Student: The target is a tetrapyrrole biosynthesis uroporphyrinogen III synthase domain-containing protein from an unclassified Sphingomonas, and the binder is a 64-residue minibinder. What are the two starting sequences, and how does the binder sit?

Target: MTRPIAVLRPEPGNSATADRIAKAGFIALRVPIFTISAVPWAPPPATDFDALLLTSANAVRQAGPALHTFSSLPLVTVGRGTADAAEAAGLTPQIVGSSDGREALALAKGRGWHRLVRLTGRAHIHLPGVTEIVVYTSDPLHPAEDQLRALADSIVLLHSPRAARHFAGLIAGAHIARRSIRLAALSQAVADAAGGGWQRVSVAPLPSDPALLETAMTLAIDR
Starting binder: DDEDFSAAEIRALRRRLRELRKLYREANGDKFDEDDFIEFAEGLLSEEQREVFEAYLDGKFEEV

Predicted complex (target, then binder):
């Protein structure tokens, strides 16, 4: 039989990746090791600003009811994923940037919008001259020992060096043998961050979710 | 304040992030968000550049 494939990323990515694994005919183990959490915040008066800027769908999902304090402002988003999340929350973007926050800021200034408020994560790319409000964070989780033990004889997907380091720490803290676990790493830097001693480590040929999943499926079939 | 990166290190990170932005768009199109880009970039930066980037993301300095 094939080895199960474990997904460590937070929601909604955890469920999305687990669903793709299941649709491919493999067993998914859902063991998130980070969570996206709302950070308490108070909206400044909307009248202080010309536009709202959103650069991640997490900001839309985590801002809570106070997001709608800014519903009267023109909305600028970066990327279609953030725009889609905003529309699901009842906010229609007037600008959807195709690149990054700096481009979106330039587009907003071209409309005469100079006083921007941005809702963002604690870790973020800073935009000079923008009022930035932290509304979410990504925090480490410490899964129950029995959830971690289920990872023995599995293939673990690692999407980032931060995830690799945290995962390695969790495995060490639970006294699970690294030699019982195989890793599919998004890149060589991710594999390096996990350290040595794993049963097998494979690096995706491209840093993309499809390539990572295919790498993991190959490891799950291999004896 | 407890991290002291040279101007050369910050310039090198800036150049690399521009390259990674282009690679990100090529691999994933233009609909993705900043959290996804940050994860992508951290996976492709050298260990030294990742240290500078993470300090920047945490607000230890504001210019890249």
């Amino acid at each position: 039989m094939t080895r199960p494939i474990a997904v460590l990323r937070p929601e909604p990515g955890n469920s999305a990746t687990a669903d793709r694994i299941a649709k491919a005919g493999f067993i998914a183990l859902r063991v998130p090791i980070f969570t996206i959490s709302a950070v308490p915040w108070a909206p400044p008066p909307a009248t202080d600003f010309d536009a709202l800027l959103l650069t991640s769908a997490n900001a839309v999902r985590q801002a809570g009811p106070a997001l709608h304090t800014f519903s009267s402002l023109p909305l600028v988003t970066v990327g279609r994923g953030t725009a889609d999340a905003a529309e699901a929350a009842g906010l229609t973007p007037q600008i959807v940037g195709s690149s990054d926050g700096r481009e979106a800021l330039a587009l907003a200034k071209g409309r005469g919008w100079h006083r921007l408020v941005r809702l963002t994560g604690r870790a973020h790319i800073h935009l000079p001259g923008v009022t930035e409000i932290v509304v979410y964070t990504s925090d480490p989780l410490h899964p129950a020992e029995d959830q971690l033990r289920a990872l023995a004889d599995s293939i673990v997907l690692l999407h980032s060096p931060r995830a690799a380091r945290h995962f390695a720490g969790l495995i060490a803290g639970a006294h699970i043998a690294r030699r019982s676990i195989r890793l599919a790493a998004l890149s060589q830097a991710v594999a390096d961050a996990a350290g040595g001693g794993w049963q097998r480590v494979s690096v995706a040929p491209l840093p993309s979710d499809p390539a990572l999943l295919e790498t993991a499926m190959t490891l799950a079939i291999d004896r | 304040d407890d991290e002291d990166f040279s101007a050369a290190e910050i310039r090198a990170l800036r150049r690399r992030l521009r390259e990674l932005r282009k690679l990100y768009r090529e691999a994933n199109g233009d609909k993705f968000d900043e959290d996804d880009f940050i994860e992508f970039a951290e996976g492709l930066l050298s260990e030294e550049q990742r240290e500078v980037f993470e300090a920047y993301l945490d607000g230890k300095f504001e210019e890249v």

Tutor: Three binder helices share the work. On helix 1, Arg21 forms a salt bridge with target Asp100, and Arg25 hydrogen-bonds to target Ser99. At the start of helix 2, Glu34 pairs backbone to backbone with target Thr55, forms a salt bridge with target Arg118, and reaches target Ile125. Further along, Phe37 and Ile38 also rest on Ile125, while Phe40 and Leu44 cover target Pro207. On helix 3, Tyr56 and Leu57 line up along target residues 123 to 126. All of this, poses and effects of swaps alike, comes from computer-predicted structures judged at the binding interface, not from measurements.

Student: Start with helix 3. Is the Tyr56Arg variant a stronger or weaker binder than the working design?

Tutor: Weaker, the predictions say, so the working design stays as it is. Tyr56 lies against target Ile125 and His126, and both its backbone and its side chain hydrogen-bond to His126. Arg56 keeps only the side-chain bond to the His126 backbone. Glu63 gains a salt bridge with target Arg102, but that doesn't make up the difference. A likely reason is that a charged, flexible arginine replaces an aromatic ring beside greasy Ile125.

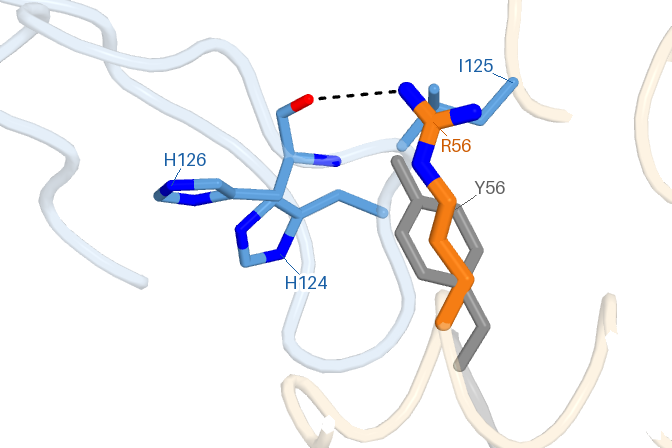
Close-up of Tyr56Arg, with the old side chain in gray, the new one in orange and target residues His124, Ile125 and His126 in blue. Here and below, any dashes link polar atoms that lie close in one sampled model; the text follows the consensus of the predictions, so the two can differ.

Student: Next, the loop between helices 1 and 2. With Asp30Gly, is binding to the target tightened or loosened?

Tutor: Seemingly neither; the predicted change is negligible, and the working design is kept. Asp30 only grazes target Gly79, Arg80 and Ser98, and Gly30 still brushes Ser98. Probably there was too little contact here for losing the side chain to matter.

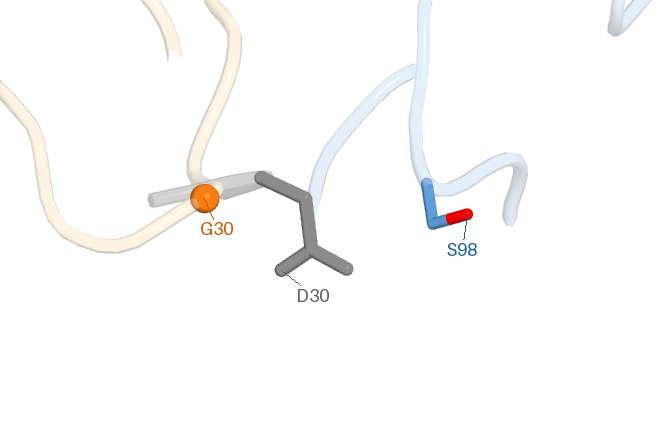
Close-up of Asp30Gly beside target residue Ser98.

Student: Now three swaps at once: Ala7Glu and Arg21Lys on helix 1, with Glu34Phe on helix 2. Is the trio likely to strengthen binding?

Tutor: No, it probably weakens it, and by a large margin, so none of the three is carried forward. The prediction no longer settles on a dependable placement for the binder, so there are no new contacts to read. Ala7 had no lasting contact to lose. Arg21 had its salt bridge with target Asp100, and Glu34 had its links to Thr55, Arg118 and Ile125. Phenylalanine can't supply the negative charge that pairs with Arg118, which may contribute, but the trio can't tell us which swap does the damage.

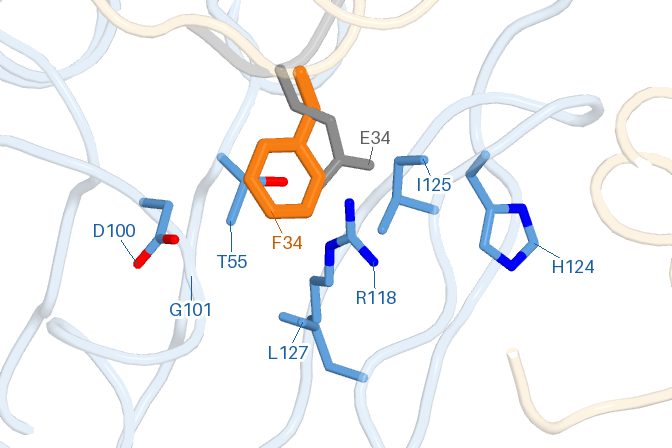
Close-up of Glu34Phe with target residues Thr55, Asp100, Gly101, Arg118, His124, Ile125 and Leu127.

Student: Say we engineer Arg25Tyr into helix 1. Gain, loss, or no real change in binding?

Tutor: No real change is predicted, and the working design keeps Arg25. The arginine's hydrogen bond to target Ser99 goes, and Tyr25 lies against neighboring Ser98 instead. Elsewhere, Glu34 gains a hydrogen bond to Thr55 while Asp35 loses one to Ser56. One polar contact has been traded for one packing contact, which plausibly evens out.

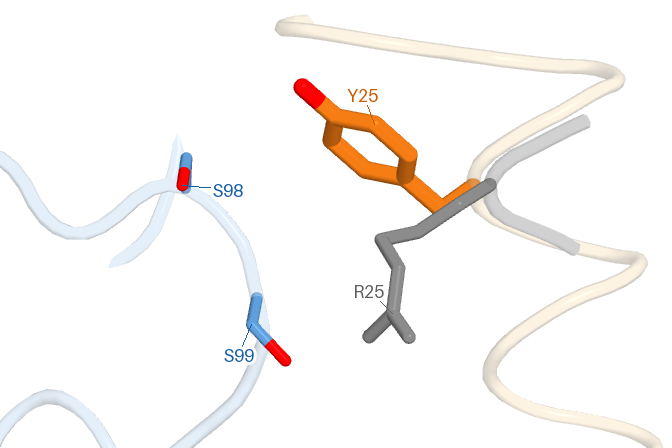
Close-up of Arg25Tyr near target residues Ser98 and Ser99.

Student: On helix 2, is the Gly43Ala variant a stronger or weaker binder than the working design?

Tutor: Stronger, by prediction, so Ala43 joins the working design. The contacts don't show why: the backbone hydrogen bond to target Ser187 is there before and after, and Asp35 even loses its bond to Ser56. One possibility is that alanine, which favors helices more than glycine does, steadies helix 2.

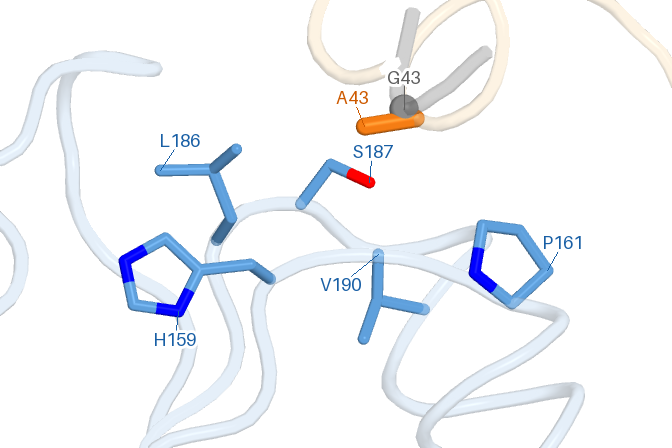
Close-up of Gly43Ala with target residues His159, Pro161, Leu186, Ser187 and Val190.

Student: With Ala43 in place, take Asp33Glu, Glu34Ala and Ile38Lys together. Is binding tightened or loosened?

Tutor: Loosened, by the look of the predictions, and heavily; all three are dropped. Glu33 keeps the hydrogen bond to the Ala57 backbone but no longer packs on target Ser56. Ala34 keeps its backbone pairing with Thr55 but loses the salt bridge with Arg118 and everything it had at Ile125. Lys38 gives up packing on Ile125 for a hydrogen bond to the Ala123 backbone. Losing charge pairing and greasy contact together probably hurts, though the shares can't be separated.

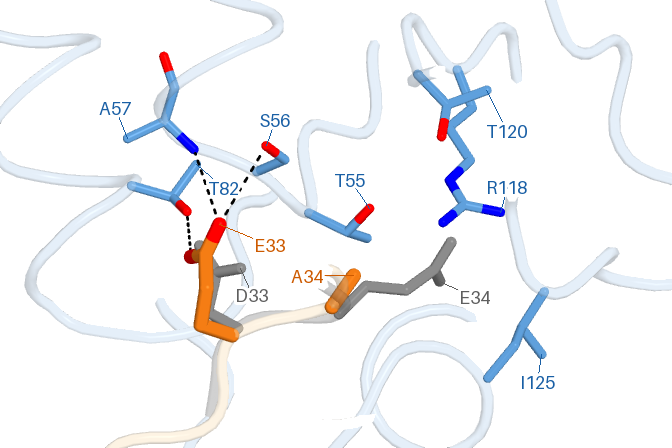
Close-up of Asp33Glu and Glu34Ala with target residues Thr55, Ser56, Ala57, Thr82, Arg118, Thr120 and Ile125.

Student: Arg18Glu reverses a charge on helix 1. Is it likely to strengthen binding?

Tutor: No, it's probably neutral, and the working design keeps Arg18. Neither arginine nor glutamate has a lasting contact with the target at this position, so even a reversed charge seems to have little to act on.

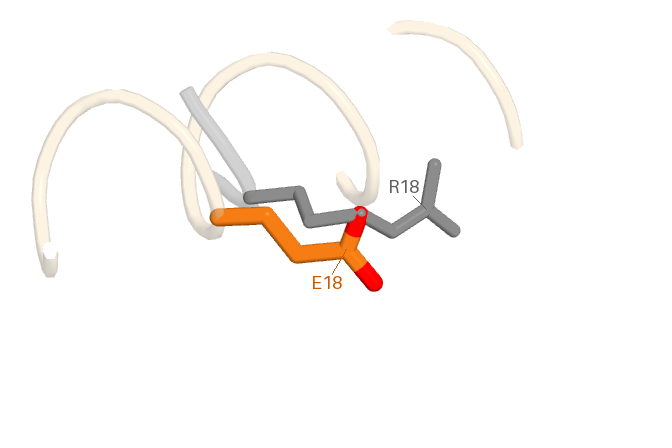
Close-up of Arg18Glu, where no target residue is close enough to be drawn.

Student: Say we engineer Glu34Trp, Phe37Leu and Ala43His into helix 2 together. Gain, loss, or no real change?

Tutor: Loss, and a large one as modelled; the working design is unchanged. Again the predicted placement can't be trusted, so the new side chains can't be read. What is given up is clearer: Glu34's salt bridge with Arg118 and its other links, Phe37's packing on Ile125, and a small residue at 43. Bulky, uncharged tryptophan can't replace glutamate's charge, but the three swaps came together and the blame stays shared.

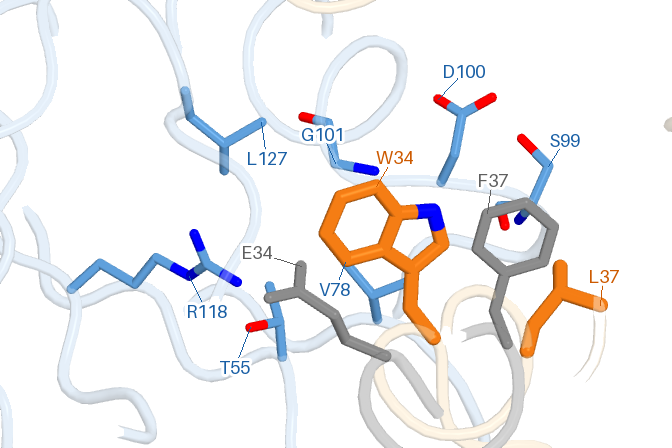
Close-up of Glu34Trp and Phe37Leu with target residues Thr55, Val78, Ser99, Asp100, Gly101, Arg118 and Leu127.

Student: Now Asp30Glu in the loop, Leu57Glu on helix 3 and Phe61Ile just after it. Is this variant a stronger or weaker binder than the working design?

Tutor: Weaker, by prediction, so the trio is set aside. Leu57 packs on target Ala123 and His124 and pairs backbone to backbone with His124; Glu57 has only glancing contacts there. Residues 30 and 61 were marginal before and remain so. Nearby, Ile38 loses its packing on Ile125, and Tyr56 loses part of its hold on His126. Putting a charge where a greasy side chain sat may be a factor, but the swaps weren't tested separately.

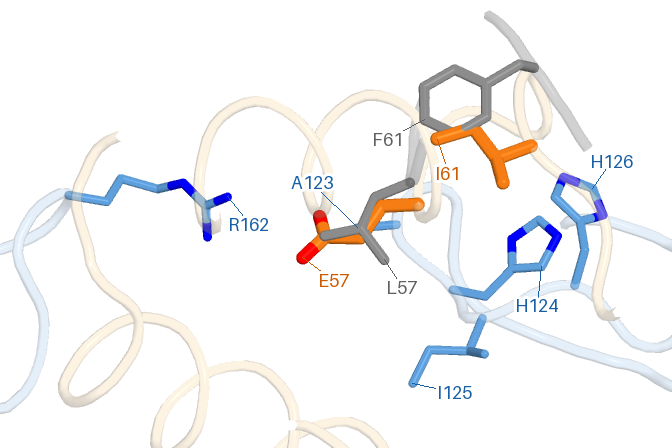
Close-up of Leu57Glu and Phe61Ile with target residues Ala123, His124, Ile125, His126 and Arg162.

Student: With Asp30Asn, is binding tightened or loosened?

Tutor: Seemingly neither, the predictions suggest, and Asp30 stays. The aspartate brushes target Ser98; the asparagine brushes Ser98, Gly79 and Arg80, all lightly. Removing the charge probably matters little where contact is this thin.

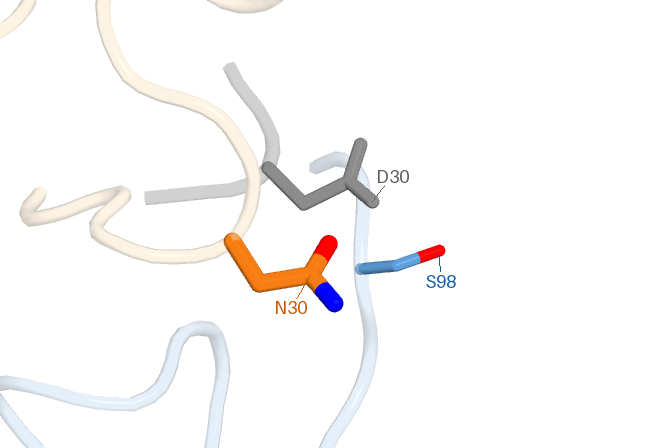
Close-up of Asp30Asn beside target residue Ser98.

Student: Another trio: Phe32Gln in the loop, Glu39Tyr on helix 2 and Tyr56Thr on helix 3. Is it likely to strengthen binding?

Tutor: No, it probably weakens it, and the working design stands. Gln32 keeps packing on target Ser99 but loses Val78. Tyr39 loses both the salt bridge with target Arg9 and the packing on His159. Thr56 loses the contacts with Ile125 and His126, and Glu34 lets go of Arg118 and Ile125 as well. Two aromatic rings are gone, which plausibly costs packing, though no single swap can be blamed.

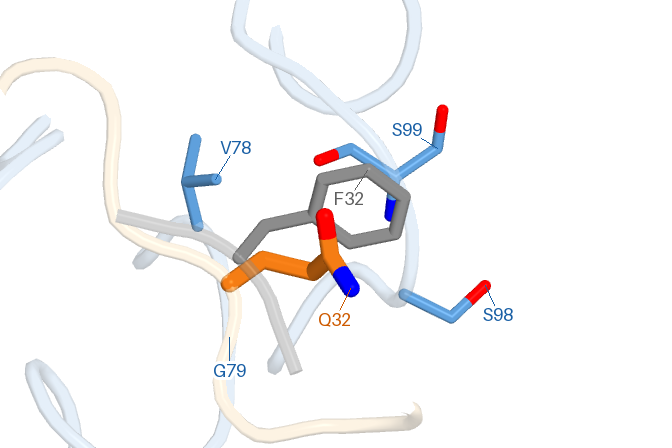
Close-up of Phe32Gln with target residues Val78, Gly79, Ser98 and Ser99.

Student: Say we engineer Glu62Thr into the loop after helix 3. Gain, loss, or no real change?

Tutor: Gain, as predicted, and Thr62 is carried forward. Glu62 only skims target His126, whereas Thr62 packs on it. Asp35 also regains its hydrogen bond to Ser56. A smaller, uncharged side chain may simply settle better against the histidine.

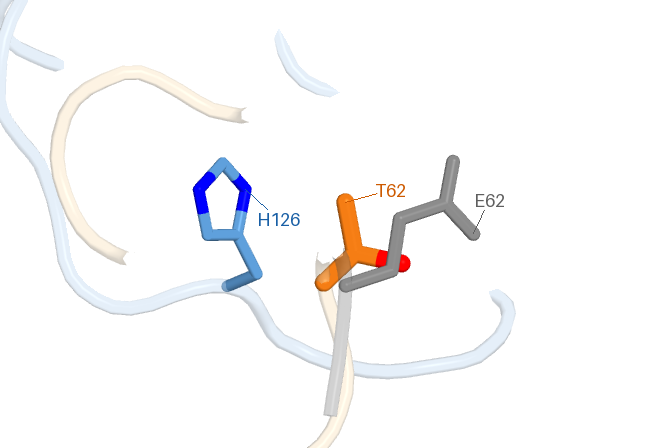
Close-up of Glu62Thr beside target residue His126.

Student: Asp30Asn again, now with Thr62 present. Is this variant stronger or weaker than the working design?

Tutor: Neither; it's predicted to be about on par, so Asp30 remains. The contacts repeat the earlier picture, with light touches on Gly79, Arg80 and Ser98. The new background doesn't appear to make this position more important.

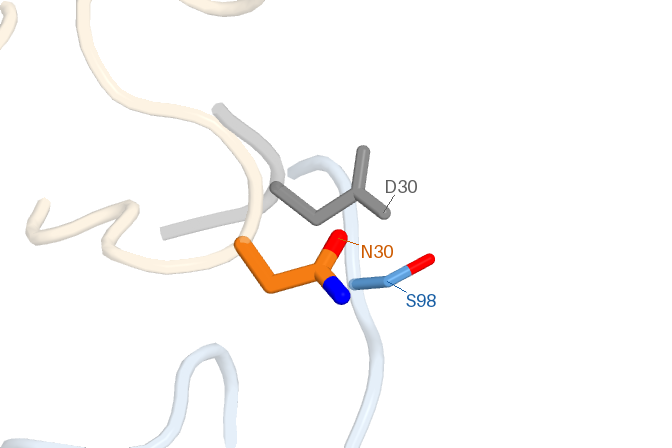
Close-up of Asp30Asn, on the design carrying Thr62, beside target residue Ser98.

Student: Next, Ser6Thr near the start of the chain, Phe32Tyr in the loop and Asp58Tyr on helix 3. Is binding tightened or loosened?

Tutor: Tightened, by the look of the predictions, and all three swaps enter the working design. Thr6 has no lasting target contact, just like Ser6. Tyr32 keeps the ring's packing on Val78, Ser99 and Asp100. The visible addition is Tyr58, which packs on target Arg122 and Ala123, where Asp58 barely reached Ala123. That extra aromatic surface may help, but the trio doesn't isolate it.

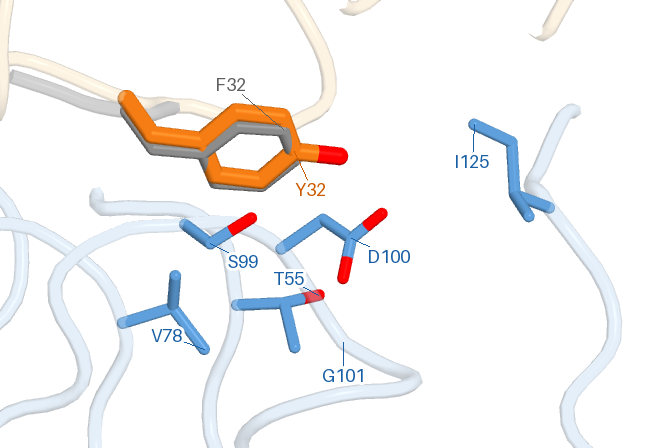
Close-up of Phe32Tyr with target residues Thr55, Val78, Ser99, Asp100, Gly101 and Ile125.

Student: Is Glu39Met on helix 2 likely to strengthen binding?

Tutor: No, it's probably neutral, and Glu39 stays. Methionine gives up the salt bridge with target Arg9 but still packs on His159. That retained packing may be enough to offset the lost charge pair.

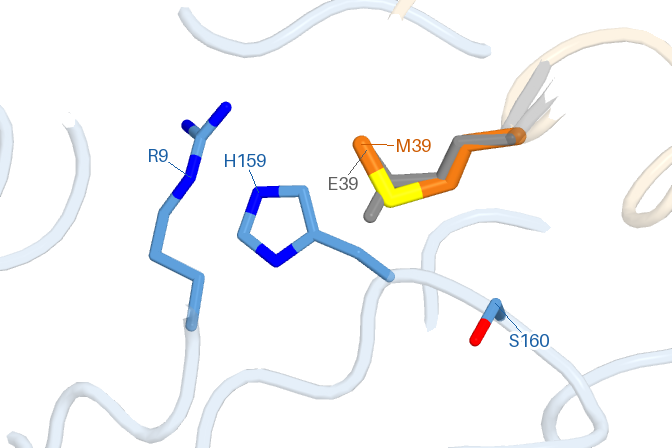
Close-up of Glu39Met with target residues Arg9, His159 and Ser160.

Student: So which design comes out best overall?

Tutor: The one carrying Gly43Ala, Glu62Thr, Ser6Thr, Phe32Tyr and Asp58Tyr. It's predicted to be far better than the starting design, with a confidently modelled interface, though whether it really binds is unknown.

Final binder: DDEDFTAAEIRALRRRLRELRKLYREANGDKYDEDDFIEFAEALLSEEQREVFEAYLYGKFTEV

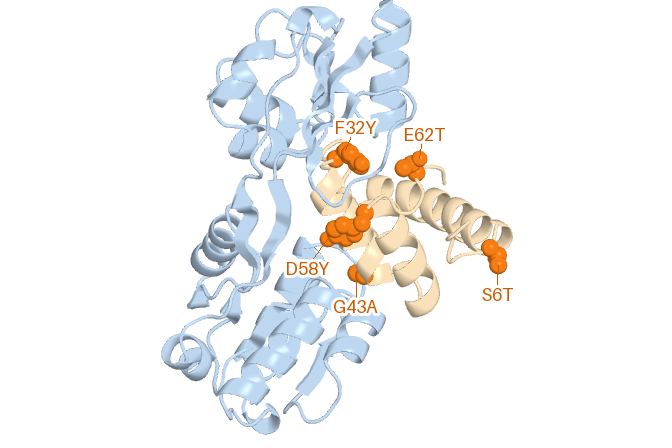
The whole final complex, with the target in pale blue, the binder in pale orange and the side chains that differ from the start as orange spheres.

Student: What does this target want from a binder, then?

Tutor: The predictions favor a glutamate at 34, facing Arg118, Thr55 and Ile125. Every variant that replaced it fell far behind, although always alongside other swaps. They also favor tyrosine at 56, against Ile125 and His126: arginine alone did worse, and threonine did worse in a trio. Around these, greasy residues at 37, 38 and 57 suit Ile125, Ala123 and His124, and an aromatic at 32 suits Val78 and Ser99, but the evidence for each comes only from combined swaps. The same doubt covers tyrosine at 58.

Two single swaps give cleaner lessons: a small alanine at 43, and threonine rather than glutamate at 62, beside His126. Position 18 tolerates a charge reversal, 25 accepts tyrosine, 30 accepts glycine or asparagine, and 39 accepts methionine, all with little predicted effect. What to avoid is losing the charge at 34 or the ring at 56, and, more tentatively, putting charge in the greasy patch at 38 and 57.